A histidine on one of the target's helices is the most distinctive feature of this site: it is aromatic, polar and within reach of several binder side chains at once. The target is MraZ, a transcriptional regulator, here from a Nitrospinota bacterium. The binder is a small helical protein. Every structure and every binding outcome described here is computed; nothing has been measured at the bench.

Target sequence: MLFGSYPASIDEKGRVHIPSVLAKQVGDNETVMVADWGQCIAAFPPASFEEMGKRLHEQSRSKEHRERVHRIVSSFYPSTIKGGKLLIPQDLRAKKKLNKTVNVVGMLEHIEIWSHDDWRKKDSERGVRDIRDDLNELGIL

Starting binder sequence: SVEEARAELERIRAQARTHPRFSRDKVADFLEGMVEEYLDEGDVEGARPYLEQFGRLLEVYEAEERQ

Here is the predicted structure of the unmutated complex.
Amino acid sequence: MLFGSYPASIDEKGRVHIPSVLAKQVGDNETVMVADWGQCIAAFPPASFEEMGKRLHEQSRSKEHRERVHRIVSSFYPSTIKGGKLLIPQDLRAKKKLNKTVNVVGMLEHIEIWSHDDWRKKDSERGVRDIRDDLNELGIL
Amino acid sequence: SVEEARAELERIRAQARTHPRFSRDKVADFLEGMVEEYLDEGDVEGARPYLEQFGRLLEVYEAEERQ
Repeated sequence: MLFGSYPASIDEKGRVHIPSVLAKQVGDNETVMVADWGQCIAAFPPASFEEMGKRLHEQSRSKEHRERVHRIVSSFYPSTIKGGKLLIPQDLRAKKKLNKTVNVVGMLEHIEIWSHDDWRKKDSERGVRDIRDDLNELGIL
Repeated sequence: SVEEARAELERIRAQARTHPRFSRDKVADFLEGMVEEYLDEGDVEGARPYLEQFGRLLEVYEAEERQ
């Protein structure tokens, strides 16, 4: 599973330097499925994308969800990690204002890529809330 | 049509033969499997987004070769 938040760089060609701890878990030359993820960009390794795809397939058997499934699948861009670098499509880079400095965040089954400014803003909004309280409220502790 | 969609699938497979890593790509394998499953059921609309992604993935490989 993917963990941690790491400052990283994005070059002029749109390649994000993925921290080695995360890149090793994904694997070099692996296809990664990339999508607009609200305030960030998500990058799904093959196993995670396959699991999501199986669930989407189950939903598409219902006619009421067919169009939704189509939009979701069509929103992804295939890319690869080469030499620890992941290419982010230009459209997504522009939309999320990715330039020079980013934060790469492990989110268990996928990676998130945040602009530096958006990550700093999100991090400051979290305040000092105790994760032990959150875990207790979720019934995990 | 199912016939047209299968022809497109075979065209992508034929082009992909110049990229040996493509045949071992886990996402490519998943996408191809989804296309085949929907087409076996005669469901062209169900297959279409996966077939499109299968073609996009081949384009990624082709772009890498040009670099």

That histidine is the target's His57. Around it lie the target's Arg61 and Arg66, a greasy patch formed by Met33, Pro46 and Phe49, and an edge running through Val73, Phe76 and Pro78. The binder covers this surface mainly with its helices 3 and 4. Each variant below is compared with the parent sequence, meaning the best design so far.

Relative to the parent sequence, is the Gln53His variant a tighter or a looser binder of the target?

Result: Looser, by prediction. Gln53, on binder helix 4, uses its side chain to hydrogen-bond the target's backbone at Val73 and Phe76. His53 keeps the bond at Val73 but loses the one at Phe76, resting against Phe76 and Met33 instead. Elsewhere, binder Glu64 loses its salt bridge with target Lys82. The added ring contact probably doesn't repay the lost polar ones. The parent is unchanged.

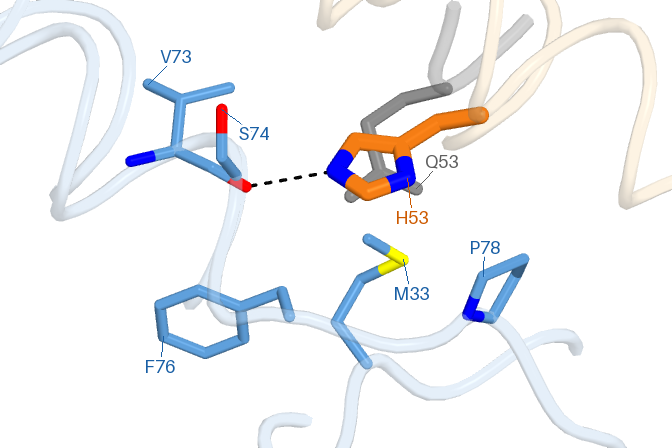
Gln53His in the binder, with the old side chain gray, the new one orange and the target's Met33, Val73, Ser74, Phe76 and Pro78 blue. Here and below, any dashes link polar atoms that lie close in one sampled model; the text goes by what most predictions agree on, which may be fewer bonds.

Might the Val27Lys variant be expected to bind the target more poorly?

Result: Yes, much poorer binding is predicted. Val27, on binder helix 3, nestles against the target's Thr31, Met33 and Pro46. Lys27 has no reliably modelled position there. The likely problem is charge: lysine brings a positive group to a largely nonpolar patch. The parent stays as it was.

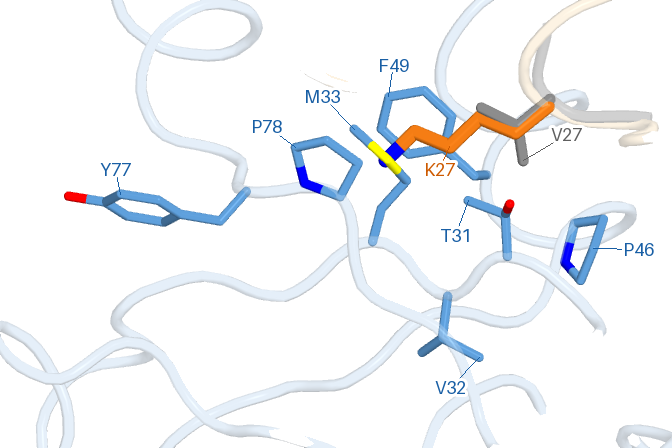
Val27Lys, laid onto the earlier design's pose, with the target's Thr31, Val32, Met33, Pro46, Phe49, Tyr77 and Pro78.

Thinking about Val27Ile, Asp43Ala and Gln53Asn together for the binder. Worth it?

Result: Probably, yes; a gain in binding is predicted. Ile27 keeps valine's contacts and adds the target's Phe49. In the loop before helix 4, Ala43 gives up Asp43's salt bridge with target Arg66 but still touches that residue. Asn53 keeps both hydrogen bonds to the backbone of Val73 and Phe76, and also meets Met33. Binder Glu41 gains a hydrogen bond to His57, while Glu37 loses one. The larger Ile27 may help, but the three mutations come together, so none can claim the gain. All three carry forward into the new parent sequence.

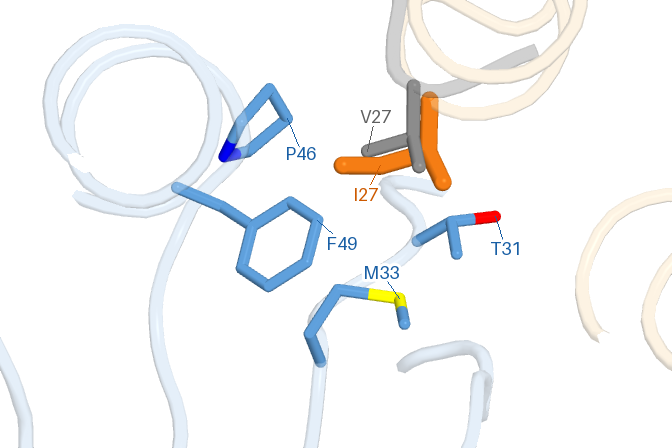
Val27Ile in the binder, beside the target's Thr31, Met33, Pro46 and Phe49.

Would you expect Ile27Trp to destabilise the binder–target complex?

Result: Yes, the complex is predicted to be much less stable. Ile27 fills a space bounded by the target's Thr31, Met33, Pro46 and Phe49. Trp27 is also hydrophobic, yet the model cannot place it with confidence. Its bulk is the likely obstacle. The parent keeps Ile27.

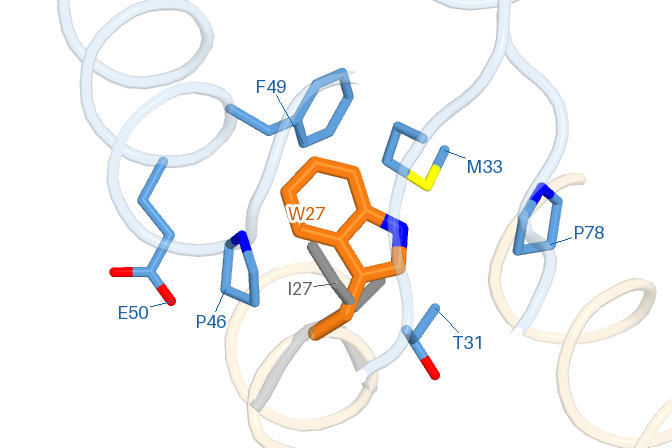
Ile27Trp, laid onto the earlier design's pose, with the target's Thr31, Met33, Pro46, Phe49, Glu50 and Pro78.

I was wondering whether you might tell me if combining Phe30His, Glu41Ser and Glu52Asp makes this binder a weaker binder of the target.

Result: Yes, a far weaker binder is predicted. Phe30, on helix 3, covers the target's Phe49, Glu50, Gly53 and Lys54; His30 reaches only the first two. Ser41 loses Glu41's hydrogen bond to His57, although binder Glu37 picks one up. Position 52 has no steady target contact before or after. The smaller, more polar ring at 30 may contribute, but the set does not separate its effect from that of Ser41. None of these mutations is kept.

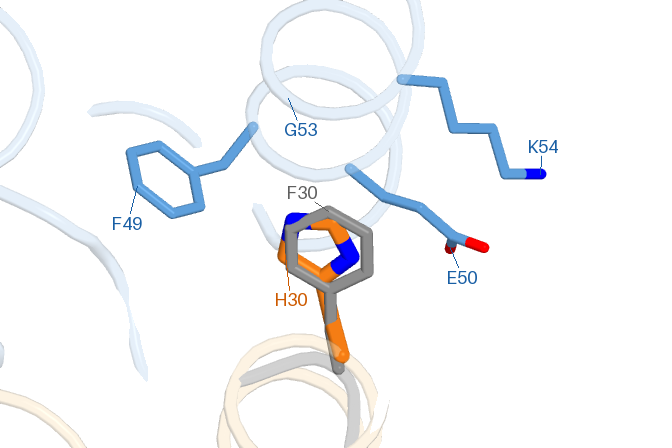
Phe30His in the binder, with the target's Phe49, Glu50, Gly53 and Lys54.

Say whether Gly33Ser raises binding.

Result: It does, according to the prediction. Position 33 is on helix 3 and has no steady target contact with either residue. The only recorded shift is a loss: binder Glu64 drops its hydrogen bond to target Thr80. The contacts therefore don't explain the gain. Serine generally suits a helix better than glycine, so a steadier binder is one possibility. Ser33 joins the parent sequence.

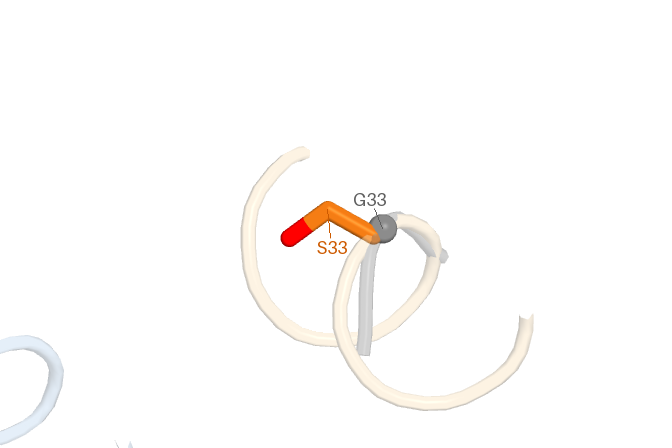
Gly33Ser in the binder, where no target residue is close enough to be drawn.

Relative to the parent sequence, is the variant with Ile27Thr, Phe30Tyr and Glu41Arg a tighter or a looser binder of the target?

Result: Much looser, by prediction. In the parent, Ile27 and Phe30 cover the greasy patch around Phe49, while Glu41 contacts His57 and forms a salt bridge with target Arg61. None of the three replacements is placed reliably. Arg41 would set positive charge near positive Arg61, a plausible cost, though the mutations cannot be judged separately. The parent is retained.

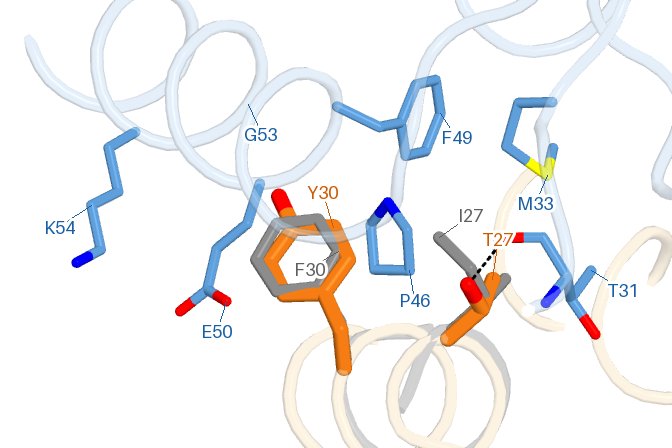
Ile27Thr and Phe30Tyr in the binder, with the target's Thr31, Met33, Pro46, Phe49, Glu50, Gly53 and Lys54.

Might the variant with Tyr50Glu, Asn53Glu and Tyr61Gln be expected to bind the target more poorly?

Result: Yes, much poorer binding is predicted. All three positions are on helix 4. Tyr50 lies against the target's Val73, Asn53 contacts Met33 and hydrogen-bonds the backbone of Val73 and Phe76, and Tyr61 makes only fleeting contact with Thr31 and Thr80. The new side chains have no dependable positions. Two added negative charges beside nonpolar residues may be costly, but the blame remains shared. The parent does not change.

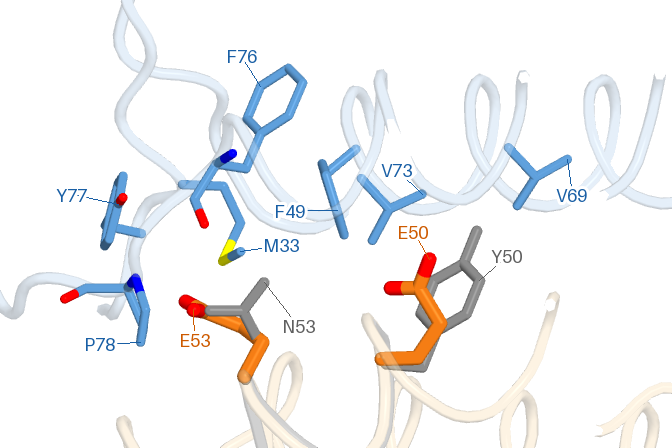
Asn53Glu and Tyr50Glu, laid onto the earlier design's pose, with the target's Met33, Phe49, Val69, Val73, Phe76, Tyr77 and Pro78.

Thinking about His19Pro, Lys26Phe and Ala43Asp together for the binder. Worth it?

Result: Probably not; binding is predicted to fall sharply. Residue 19, in a loop, has no steady target contact either way. Lys26, on helix 3, touches the target's Pro46 and pairs with Glu30; Phe26 keeps only Pro46. Asp43 restores a salt bridge with Arg66, which evidently does not rescue the set. Losing the positive charge at 26 may matter, but that is not isolated here. The parent keeps His19, Lys26 and Ala43.

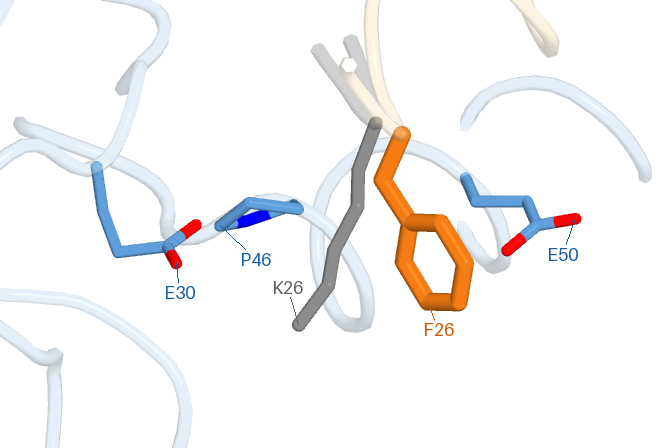
Lys26Phe in the binder, with the target's Glu30, Pro46 and Glu50.

Would you expect Lys26Arg, Ile27Leu and Glu37Thr together to destabilise the binder–target complex?

Result: No, the complex is predicted to be more stable. Arg26 trades the salt bridge with target Glu30 for one with Glu50, and lies across Pro46, Ala47 and Glu50. Leu27 keeps Thr31 and Met33 but gives up Pro46 and Phe49. Thr37 still touches His57. Arginine's longer reach may help at 26, though the three arrive together and share the credit. All three enter the new parent sequence.

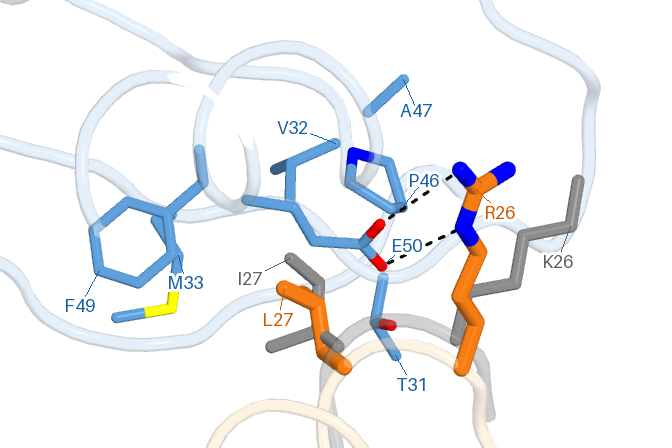
Ile27Leu and Lys26Arg in the binder, with the target's Thr31, Val32, Met33, Pro46, Ala47, Phe49 and Glu50.

I was wondering whether you might tell me if combining Tyr38Phe, Glu45Pro and Tyr50Glu makes this binder a weaker binder of the target.

Result: Yes, a far weaker binder is predicted. Tyr38 lies against the target's His57 and Arg66; Glu45 touches Arg66 and hydrogen-bonds His70; Tyr50 covers Phe49 and Val73. None of the replacements has a trustworthy position. Proline cannot supply Glu45's negative charge beside Arg66, which may be part of the loss, but the mutations are not separated. The parent stands.

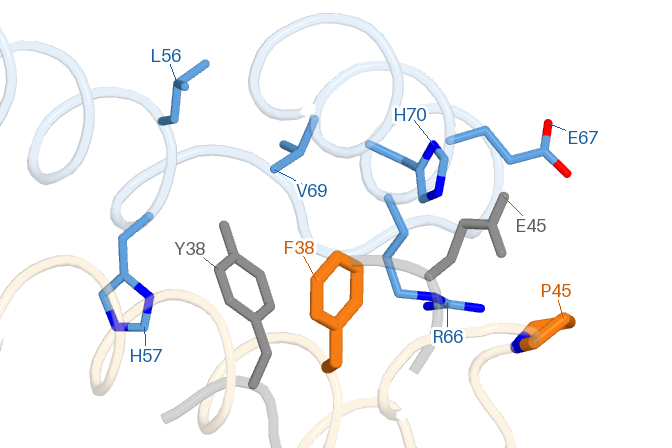
Tyr38Phe and Glu45Pro in the binder, with the target's Leu56, His57, Arg66, Glu67, Val69 and His70.

Say whether Leu57Ala raises binding.

Result: It doesn't; it is predicted to lower it greatly. Leu57, on helix 4, spans the target's Thr31 and Pro78. Ala57 still meets Pro78 but no longer reaches Thr31. Binder Tyr38 gains hydrogen bonds to His57 and Ser60, yet Asn53 loses its bond to the backbone of Val73. As the only mutation, this one carries the effect, probably because alanine is too small to fill leucine's space. Leu57 remains in the parent.

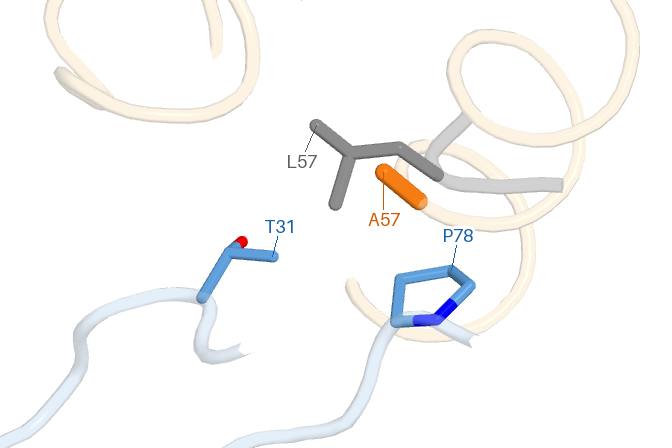
Leu57Ala in the binder, with the target's Thr31 and Pro78.

Relative to the parent sequence, is the variant with Tyr38Glu, Asn53Glu and Glu64Gly a tighter or a looser binder of the target?

Result: Much looser, by prediction. The parent's Tyr38 contacts the target's His57 and Arg66, Asn53 holds the backbone of Val73 and Phe76, and Glu64, on helix 4, hydrogen-bonds Thr80. The new residues are not confidently placed. Glycine has no side chain to replace Glu64's hydrogen bond, one possible cost among three. The parent is kept.

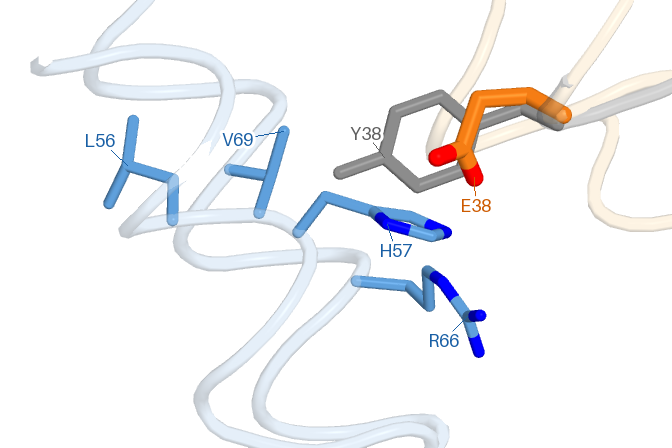
Tyr38Glu, laid onto the earlier design's pose, with the target's Leu56, His57, Arg66 and Val69.

Might the Arg56Phe variant be expected to bind the target more poorly?

Result: Yes, much poorer binding is predicted. Arg56, on helix 4, lies along the target's Tyr77 and Pro78; Phe56 retains only Pro78. Nearby, binder Asn53 loses its hydrogen bond to the backbone of Val73, and Tyr61 leaves Thr31. Phenylalanine lacks arginine's charge and polarity, which may matter on this edge. Arg56 stays.

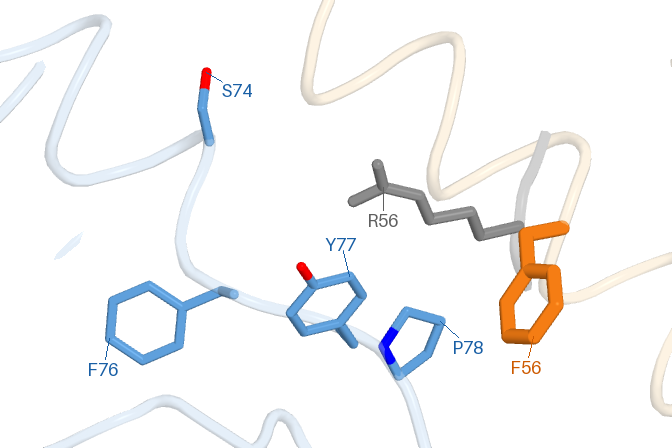
Arg56Phe in the binder, with the target's Ser74, Phe76, Tyr77 and Pro78.

Thinking about Arg26Pro for the binder. Worth it?

Result: Probably not; binding is predicted to fall. Arg26 covers the target's Pro46, Ala47 and Glu50 and forms a salt bridge with Glu50. Pro26 loses all of this, making only marginal contact with Asn29. Binder Glu64 gains a salt bridge with Lys82, but that does not offset the loss. Proline is shorter and uncharged, so it cannot do arginine's job. The parent retains Arg26.

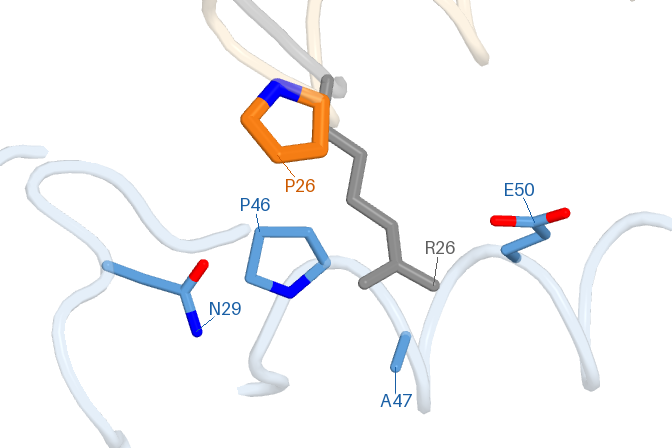
Arg26Pro in the binder, with the target's Asn29, Pro46, Ala47 and Glu50.

Would you expect Asp25Glu, Arg26Met and Glu64Asp together to destabilise the binder–target complex?

Result: Yes, the complex is predicted to be much less stable. Asp25, in the loop before helix 3, hydrogen-bonds and touches the target's Thr31; Glu25 has no steady contact. Met26 still covers Pro46, Ala47 and Glu50 but cannot form the salt bridge. Asp64 keeps the hydrogen bond to Thr80. The lost polar contacts at 25 and 26 may both contribute, and the set cannot apportion them. The parent is unchanged.

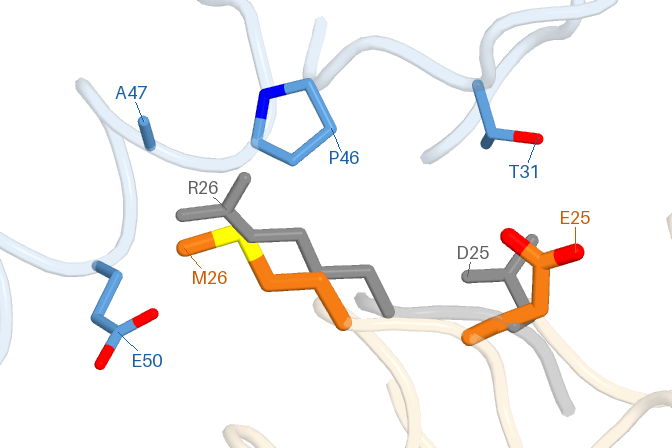
Arg26Met and Asp25Glu in the binder, with the target's Thr31, Pro46, Ala47 and Glu50.

The last parent sequence is therefore the overall best. It carries Arg26, Leu27, Ser33, Thr37, Ala43 and Asn53, and its predicted binding is far better than the starting design's.

Final binder sequence: SVEEARAELERIRAQARTHPRFSRDRLADFLESMVETYLDEGAVEGARPYLENFGRLLEVYEAEERQ

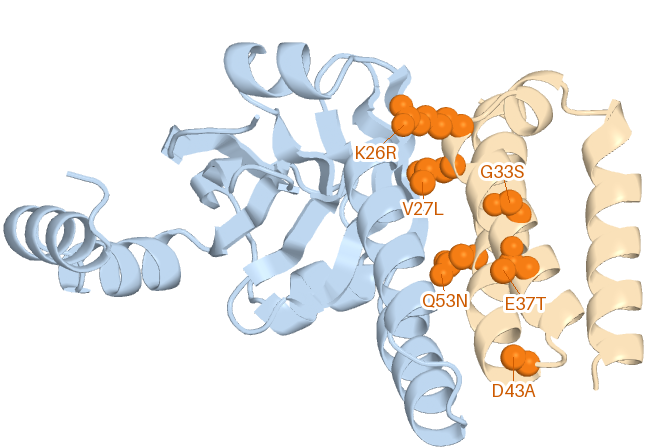
The whole final complex, with the target pale blue, the binder pale orange and the side chains that differ from the start shown as orange spheres.

What does this target want from a binder? At position 27, facing Thr31 and Met33, the predictions favor a mid-sized aliphatic side chain: valine, isoleucine and leucine all appear in parent sequences, while lysine and tryptophan each fail alone. Leucine at 57 and arginine at 56 also look important, since Leu57Ala and Arg56Phe are each costly by themselves. Position 53 favors a compact amide that can hold the backbone of Val73 and Phe76; histidine is worse, and glutamate appears only in failing sets.

At 26, a positive side chain near Glu30 and Glu50 is favored. Proline alone weakens predicted binding, and phenylalanine and methionine occur only in losing combinations. The evidence is softer for keeping Phe30 against Phe49, Tyr38 by His57, Tyr50 by Val73, and acidic Glu41 and Glu45 near the target's arginines, because their replacements were always tested in company. Asp25's contact with Thr31 deserves the same caution. Finally, Gly33Ser shows that a position away from the target can still matter to the prediction. The main things to avoid are charge in the greasy patch, too much bulk or too little at its snug positions, and the loss of polar contacts with the target's backbone.